The target is the leucine-responsive regulatory protein Lrp from Sulfolobales: MSDKRRVEIDTVDKKLLMELLRDSRVSLRRLAEEMNVSPATLHNRLLRLMQEGVVKGFIALLDYTKLGYSLTSIIMAKVDGKHLVEFEKEISNYDNVIAVYDIVGEYDVAIVAKFRSVEDLDNFLKNLLKNPKVERTHTSIVLNVVKEDPRIRVI

The starting binder is a nanobody (VHH): EVQLQASGGGFVQPGGSLRLSCAASGYNLGRIGVGWFRQAPGKEREFVSAISNSWIDSTYYADSVKGRFTISRDNSKNTVYLQMNSLRAEDTATYYCAPVLPQYIDEFIEEIDYWGQGTQVTVSS

Predicted structure:
């Protein structure tokens, strides 16, 4: 089960998080100077935000199209209700799956995945439909990725 | 204090092995980066190895220990280990573990005492 607990943050935490969203390589010493707080204060706040799970880590943002992942698909799946959570865990472990959403409506799960070729997409779909938990799927092939940014610009 | 508890040091002959442990109360070591550092008498503290949080799960090594030392994490015990093999006399030092940002190894705030007591490793013939 995911940890959905709300974490309370104050003005110092908020400023730190906003600066990290702009550039996570920002110097804590320089930021502390700009904010008129001690570097120890910011260090301890960042450590706490990591402990609370608000800051999950630091990674580069990549343009996967330039790395040969020319195909993006949104795949909707209708899944046997008693197996939904198990299915979601299985699909979330695929290296090429960037998002899995538990949804309401005609389908139960929305999957966003990247592929190098139509053959890779086809193999993925065939394996998905062989899964006895999956009743049916609907696949949308993305024509253009207009925006794909894990950040929101307000906190 | 941000100190983590290093243990498992001892005396060993050259070529021998030791496993160090880094533990914490109050910290979940799966949610932060943890680094190993060492300091020999009369020398500056130097980086040895680091492991990022469990989300990233990446490991880093100083050139002097690559291939001989292995860092790992056991989340069920909330413990980070440093397996030290093929030990040499130059590995003799007090070893410390501390929380780190692995993308900025050695970025420490002077006002914070990360280091605690450490654990002594002595490699002697």
């Amino acid at each position: 089960m995911s940890d959905k607990r709300r974490v309370e943050i104050d003005t110092v935490d908020k400023k730190l998080l906003m600066e990290l969203l702009r550039d996570s390589r920002v110097s804590l010493r320089r930021l502390a100077e700009e904010m008129n707080v001690s570097p120890a204060t910011l260090h301890n706040r960042l450590l706490r935000l990591m402990q609370e799970g608000v800051v999950k880590g630091f990674i580069a943002l990549l343009d996967y199209t330039k790395l040969g992942y020319s195909l993006t698909s949104i795949i909707m799946a209708k899944v046997d209700g008693k197996h939904l959570v198990e299915f979601e865990k299985e699909i979330s472990n695929y290296d090429n799956v960037i998002a899995v959403y538990d949804i309401v409506g005609e389908y139960d799960v929305a999957i966003v995945a990247k592929f190098r070729s139509v053959e890779d997409l086809d193999n993925f779909l065939k394996n998905l439909l062989k899964n006895p938990k999956v009743e049916r799927t609907h696949t949308s092939i993305v024509l253009n990725v207009v925006k794909e940014d894990p950040r929101i610009r307000v906190i | 204090e941000v100190q983590l508890q290093a243990s498992g040091g001892g005396f060993v002959q050259p070529g021998g092995s030791l496993r160090l442990s880094c533990a914490a109360s109050g910290y979940n070591l799966g949610r932060i980066g943890v680094g190993w550092f060492r300091q020999a008498p009369g020398k500056e503290r130097e980086f040895v190895s680091a492991i990022s949080n469990s989300w990233i799960d990446s490991t880093y090594y100083a050139d002097s220990v690559k291939g001989r030392f292995t860092i790992s994490r056991d989340n069920s015990k909330n413990t980070v280990y440093l397996q030290m093999n093929s030990l040499r006399a130059e590995d003799t030092a007090t070893y410390y573990c501390a929380p780190v940002l692995p993308q900025y190894i050695d970025e420490f705030i002077e006002e914070i005492d990360y280091w605690g007591q450490g654990t002594q490793v002595t490699v002697s013939s």

The site on the target spans helical residues, including L28, R29, P39, A40, H43, L46, L47, M50 and Q51, and loops at S24 to S27 and K56 to F58. Each chain is numbered sequentially, with no antibody numbering scheme, and edits are always to the binder. All structures and binding outcomes here are computed predictions, not laboratory measurements.

What does N53M+L101V do to the starting design, our current lead? N53 in CDR2 hydrogen-bonds to the backbone of target K56, and L101 in CDR3 rests on target L46. The mutant ranks about the same and is not kept. M53 trades the hydrogen bond for contact with target G57, while V101 touches target L46, L47, M50 and F58. Gains may be offset by losses, including CDR1's contacts with target L47.

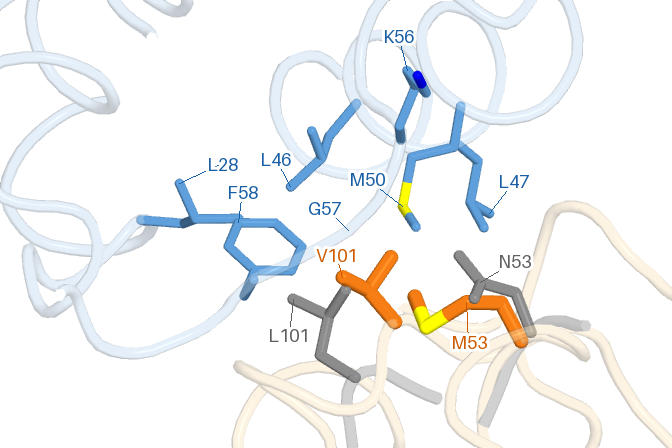
N53M and L101V near target L46, M50, G57 and F58, with old side chains gray, new ones orange and target residues blue. Dashes in these pictures mark polar contacts in a single prediction; the text goes by what most predictions agree on, which may be fewer bonds.

How does I56R+Y104K fare? I56 in CDR2 grazes target F58 and I59, while Y104 in CDR3 lies against target R25 and hydrogen-bonds to its backbone. This is a poorer predicted binder, with no reliable placement on the target. Both edits bring positive charge toward a site already bearing arginines and a lysine, which may be unfavorable.

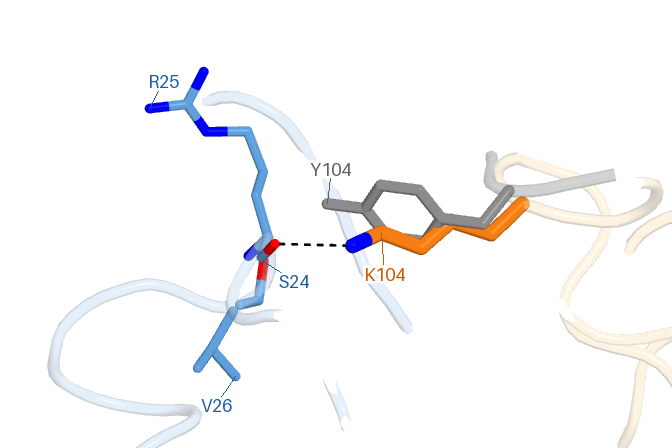
Y104K beside target S24, R25 and V26.

What about L101V+Y104Q, changing the residues that meet target L46 and R25? It ranks worse, and its binding geometry is uncertain. Since L101V was tolerated alongside N53M, suspicion falls on losing the tyrosine. Glutamine can hydrogen-bond but lacks the broad aromatic ring.

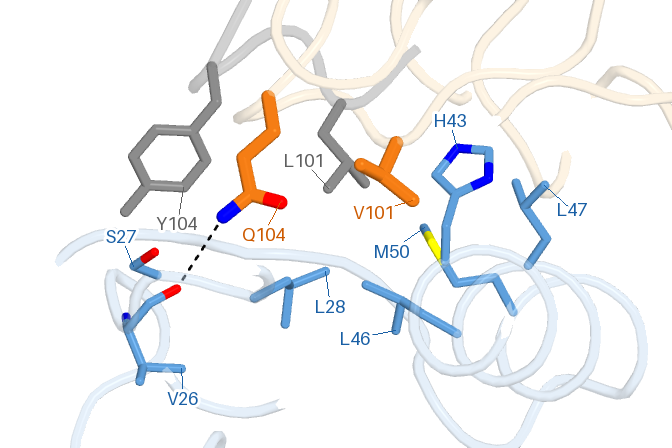
L101V and Y104Q with target V26, L28, H43 and L46.

Does N28T+I112Y make a difference? The backbone of N28 in CDR1 hydrogen-bonds to target Q51, and I112 in CDR3 touches target A40 and H43. The ranking is essentially unchanged, so the current lead stays. T28 keeps the backbone bond and adds another to Q51, while Y112 holds H43 but loses A40, perhaps an even trade.

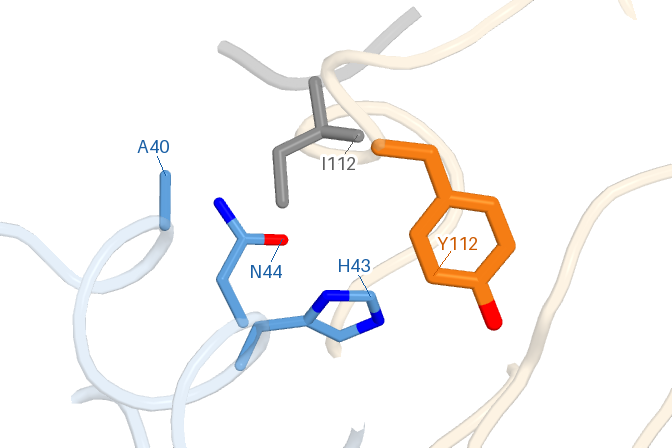
I112Y near target A40, H43 and N44.

What happens with I32V+W55R? I32 in CDR1 sits against target L47 and Q51, and W55 in CDR2 leans on target K56. Predicted binding is comparable, and neither edit is adopted. V32 touches target M50 and Q51, and R55 only brushes K56, suggesting that the tryptophan's contact is dispensable.

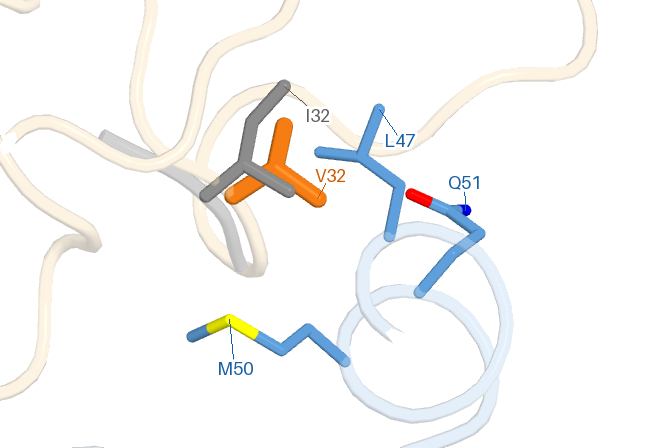
I32V beside target L47, M50 and Q51.

And W55G+I109A? Here the tryptophan on target K56 changes together with I109, a CDR3 residue touching target R29, P39, A40 and H43. The result is a poorer predicted binder that cannot be positioned with confidence. Alanine may leave too much of that surface uncovered, though glycine could also loosen CDR2.

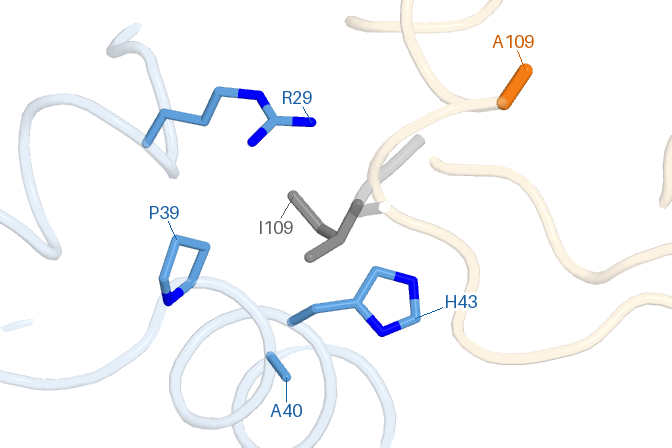
I109A laid onto the earlier design's pose, near target R29, P39, A40 and H43.

How does CDR1 respond to Y27F+N28H+R31E? Y27 touches target L47 and Q51, and N28 bonds to Q51 through its backbone. R31 forms a salt bridge with target D3 and hydrogen-bonds to the backbone of target Q51 and E52. The mutant ranks worse and yields no dependable pose. Glutamate would plausibly be repelled by D3 and cannot donate those hydrogen bonds, but the other edits may contribute.

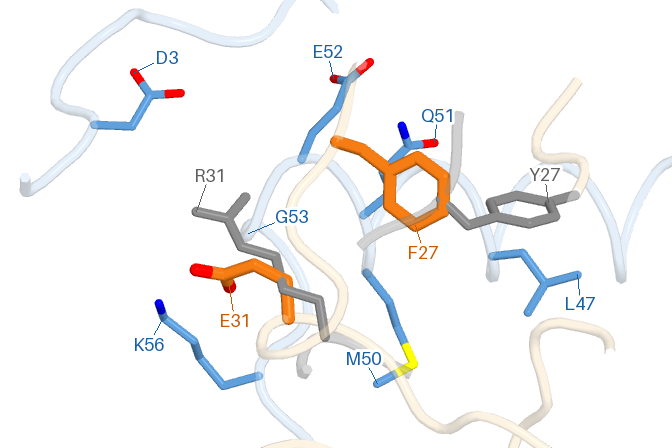
R31E and Y27F with target D3, L47, Q51 and E52.

What comes of W55R+F108V? W55 rests on target K56, and the backbone of F108 in CDR3 hydrogen-bonds to target R29. This mutant is a better predicted binder and becomes the current lead. The pose shifts: V108 settles against target P39 and H43, binder V100 also reaches H43, and binder L101 gains a backbone hydrogen bond to it. R55 scarcely meets K56. The compact valine may let CDR3 seat more closely on the helix, although neither edit is tested alone.

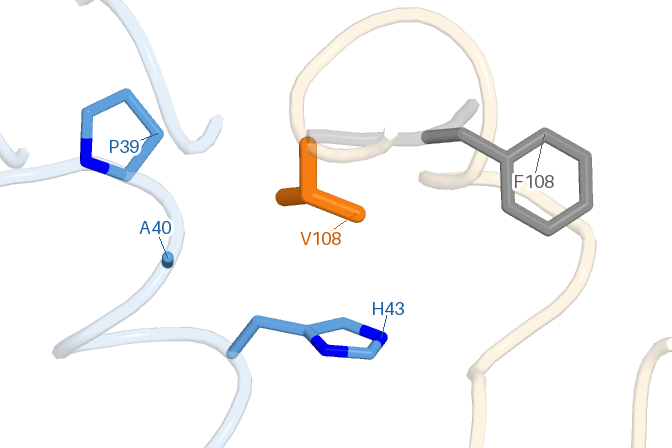
F108V beside target P39, A40 and H43.

Where does R31L+P99L leave things? In the current lead, R31 lies along target Q51 and hydrogen-bonds to its backbone, while P99 in CDR3 touches target L47. It ranks far worse, without a trustworthy pose. Leucine's side chain cannot donate a hydrogen bond, and removing proline may relax the base of CDR3. Either could be responsible.

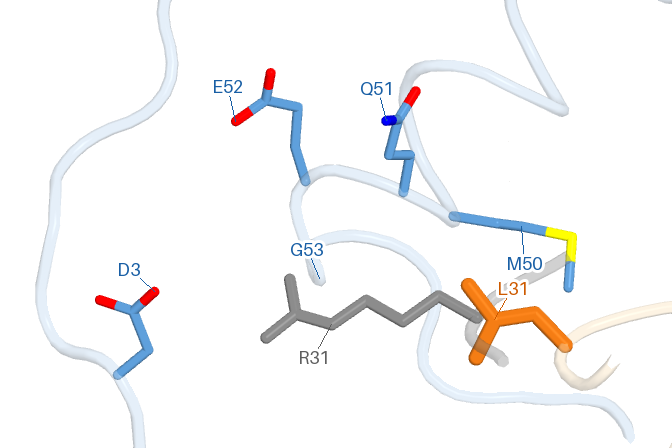
R31L near target D3, Q51 and E52.

Does R55K+Y114N matter? R55 is in marginal contact with target K56, and Y114 in CDR3 hydrogen-bonds to target H43 and touches target N44. The mutant ranks about level with the current lead, which stays. K55 remains peripheral and N114 makes no lasting contact, so the tyrosine seems to contribute little in this pose.

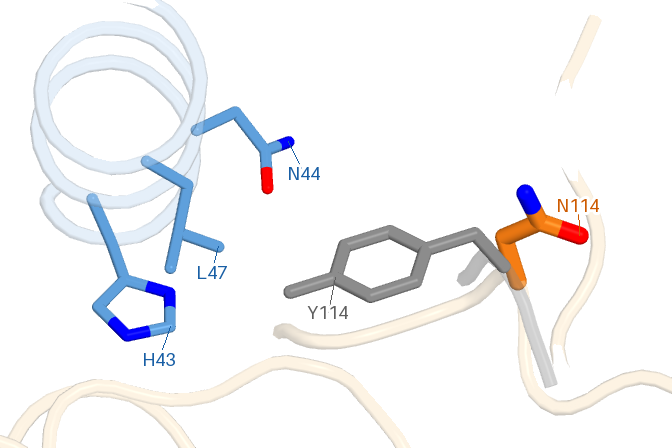
Y114N near target H43, N44 and L47.

What is the effect of Y27P+D106E+E111G? Y27 touches target Q51. In CDR3, the backbone of D106 hydrogen-bonds to target R29, while E111 rests on target P39 and bonds to the backbone of target A40. This is a far poorer predicted binder, with no clear docking position. Glycine removes a side chain that suits the exposed backbone at the start of a helix, and proline may distort CDR1, but their shares cannot be separated.

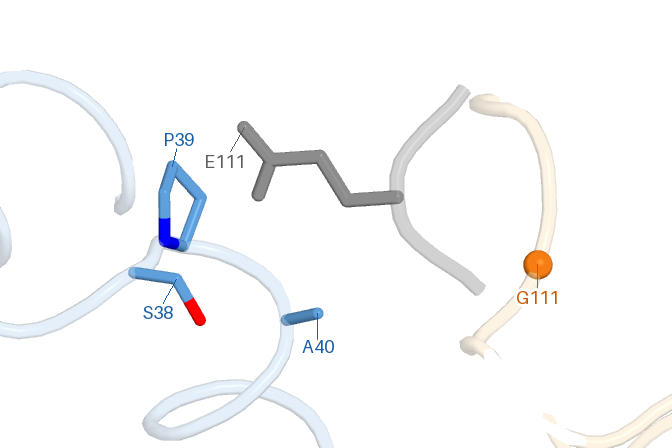
E111G laid onto the earlier design's pose, beside target S38, P39 and A40.

How about R31K+I32T+L101V? R31 hydrogen-bonds to the backbone of target Q51, I32 touches target L47, and L101 contacts target H43, L46, L47 and M50. The mutant ranks better, and all three edits are carried forward. K31 preserves the hydrogen bond, and T32 touches both L47 and Q51. V101 keeps H43 and L46 and reaches target F58, while binder Q103 gains contact with F58 and a hydrogen bond to the backbone of target S24. Shorter side chains may fit the shifted pose more snugly, but the credit belongs to the set.

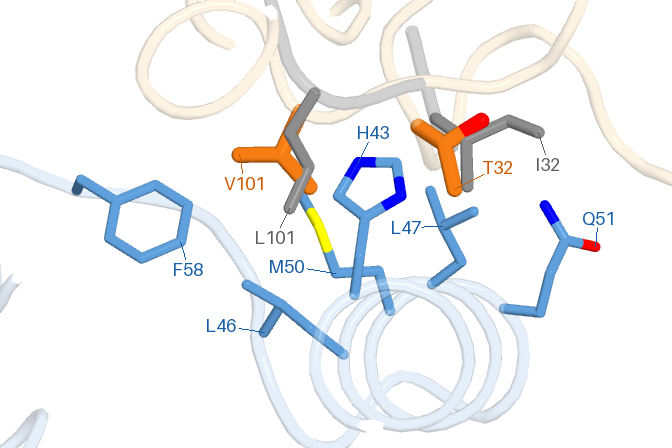
L101V and I32T with target H43, L46, L47, Q51 and F58.

What does Y104N+E111K do? Y104 now hydrogen-bonds to the backbone of target S24 and V26 and nestles against target L28 and L46. E111 still meets target P39 and A40. It ranks far worse, and the pose is unresolved. Asparagine probably lacks the reach and nonpolar surface to serve both loop and leucines, while lysine is ill suited to the positive end of a helix dipole.

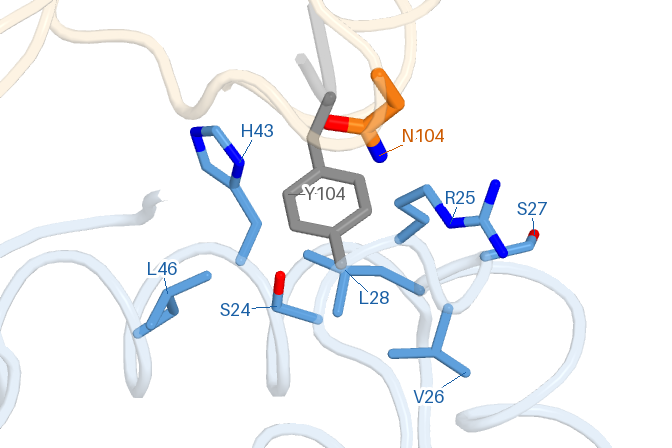
Y104N near target S24, V26, L28 and L46.

And T32V+I56G? T32 lies against target L47 and Q51, while I56 only skims target F58 and I59. The mutant is a better predicted binder and takes over as the current lead. V32 keeps the same partners, binder V101 gains target L47, and G56 has no persistent contact. Replacing a hydroxyl with a methyl may suit the nonpolar L47, though glycine could also help by freeing CDR2.

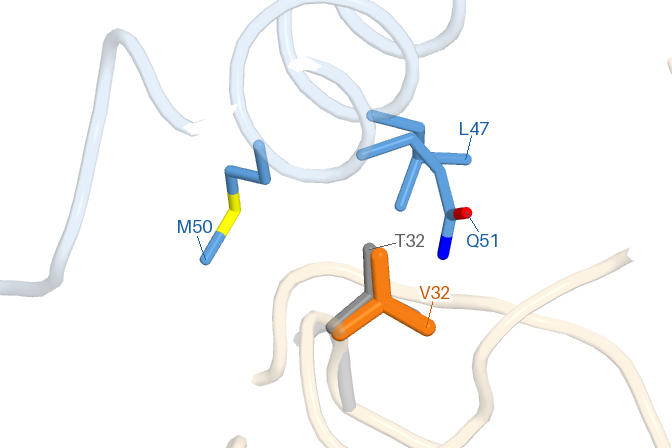
T32V beside target L47, M50 and Q51.

What follows from N28S+N53K+V101L? N28 bonds through its backbone to target Q51, and N53 touches target M50 and bonds to the backbone of target K56. V101 sits among target H43, L46, L47 and F58. The mutant ranks far worse and is dropped. Its hydrogen bonds at these positions survive, L101 swaps L47 for M50, and binder Q103 loses its bond to target S24. K53 also puts positive charge near target K56, but the contacts do not explain so large a fall.

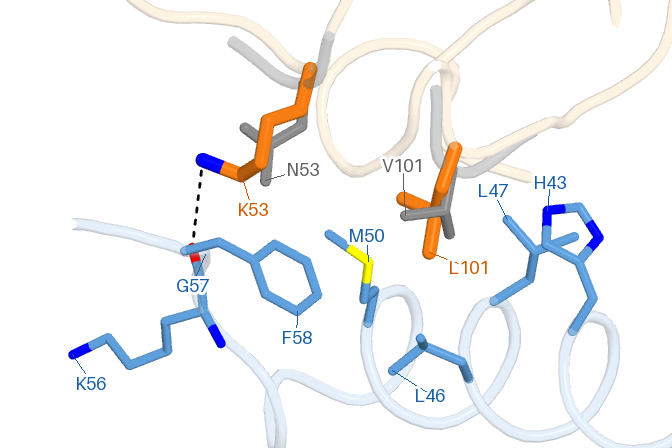
V101L and N53K with target H43, L47, M50, K56 and F58.

The best design overall carries R31K+I32V+W55R+I56G+L101V+F108V. It is a far better predicted binder than the start, with a confidently modelled interface: EVQLQASGGGFVQPGGSLRLSCAASGYNLGKVGVGWFRQAPGKEREFVSAISNSRGDSTYYADSVKGRFTISRDNSKNTVYLQMNSLRAEDTATYYCAPVVPQYIDEVIEEIDYWGQGTQVTVSS

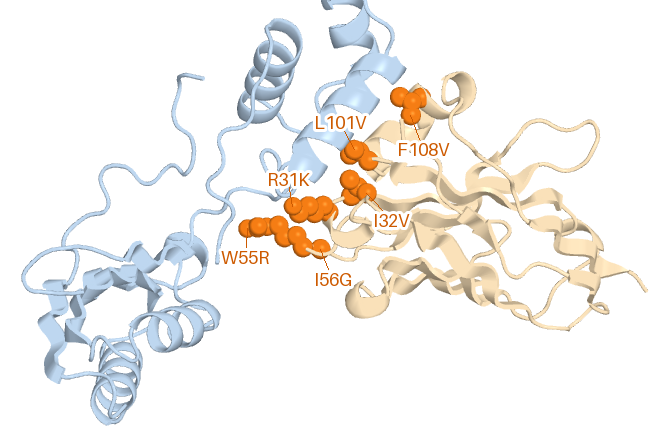
The final complex, with the target pale blue, the binder pale orange and side chains that differ from the start as orange spheres.

So what does this target want from a binder? The predictions favor an interface carried mainly by CDR3, with compact nonpolar side chains at 99 to 101 and 108 covering target P39, H43, L46, L47 and F58. They favor tyrosine at 104, linking the target's S24 to V26 backbone with L28 and L46. Glutamates supply polar anchors, E107 at target S27 to R29 and E111 at the backbone of target A40. In CDR1, they favor a long, positive hydrogen-bond donor at 31 for target Q51 and a small nonpolar residue at 32 for target L47. Binder positions 55 and 114 appear more forgiving.

The changes to avoid, on evidence from combined edits, are replacing Y104 or E111, putting an acidic or nonpolar residue at 31, trimming I109 to alanine, and adding positive charge at 53 or 56.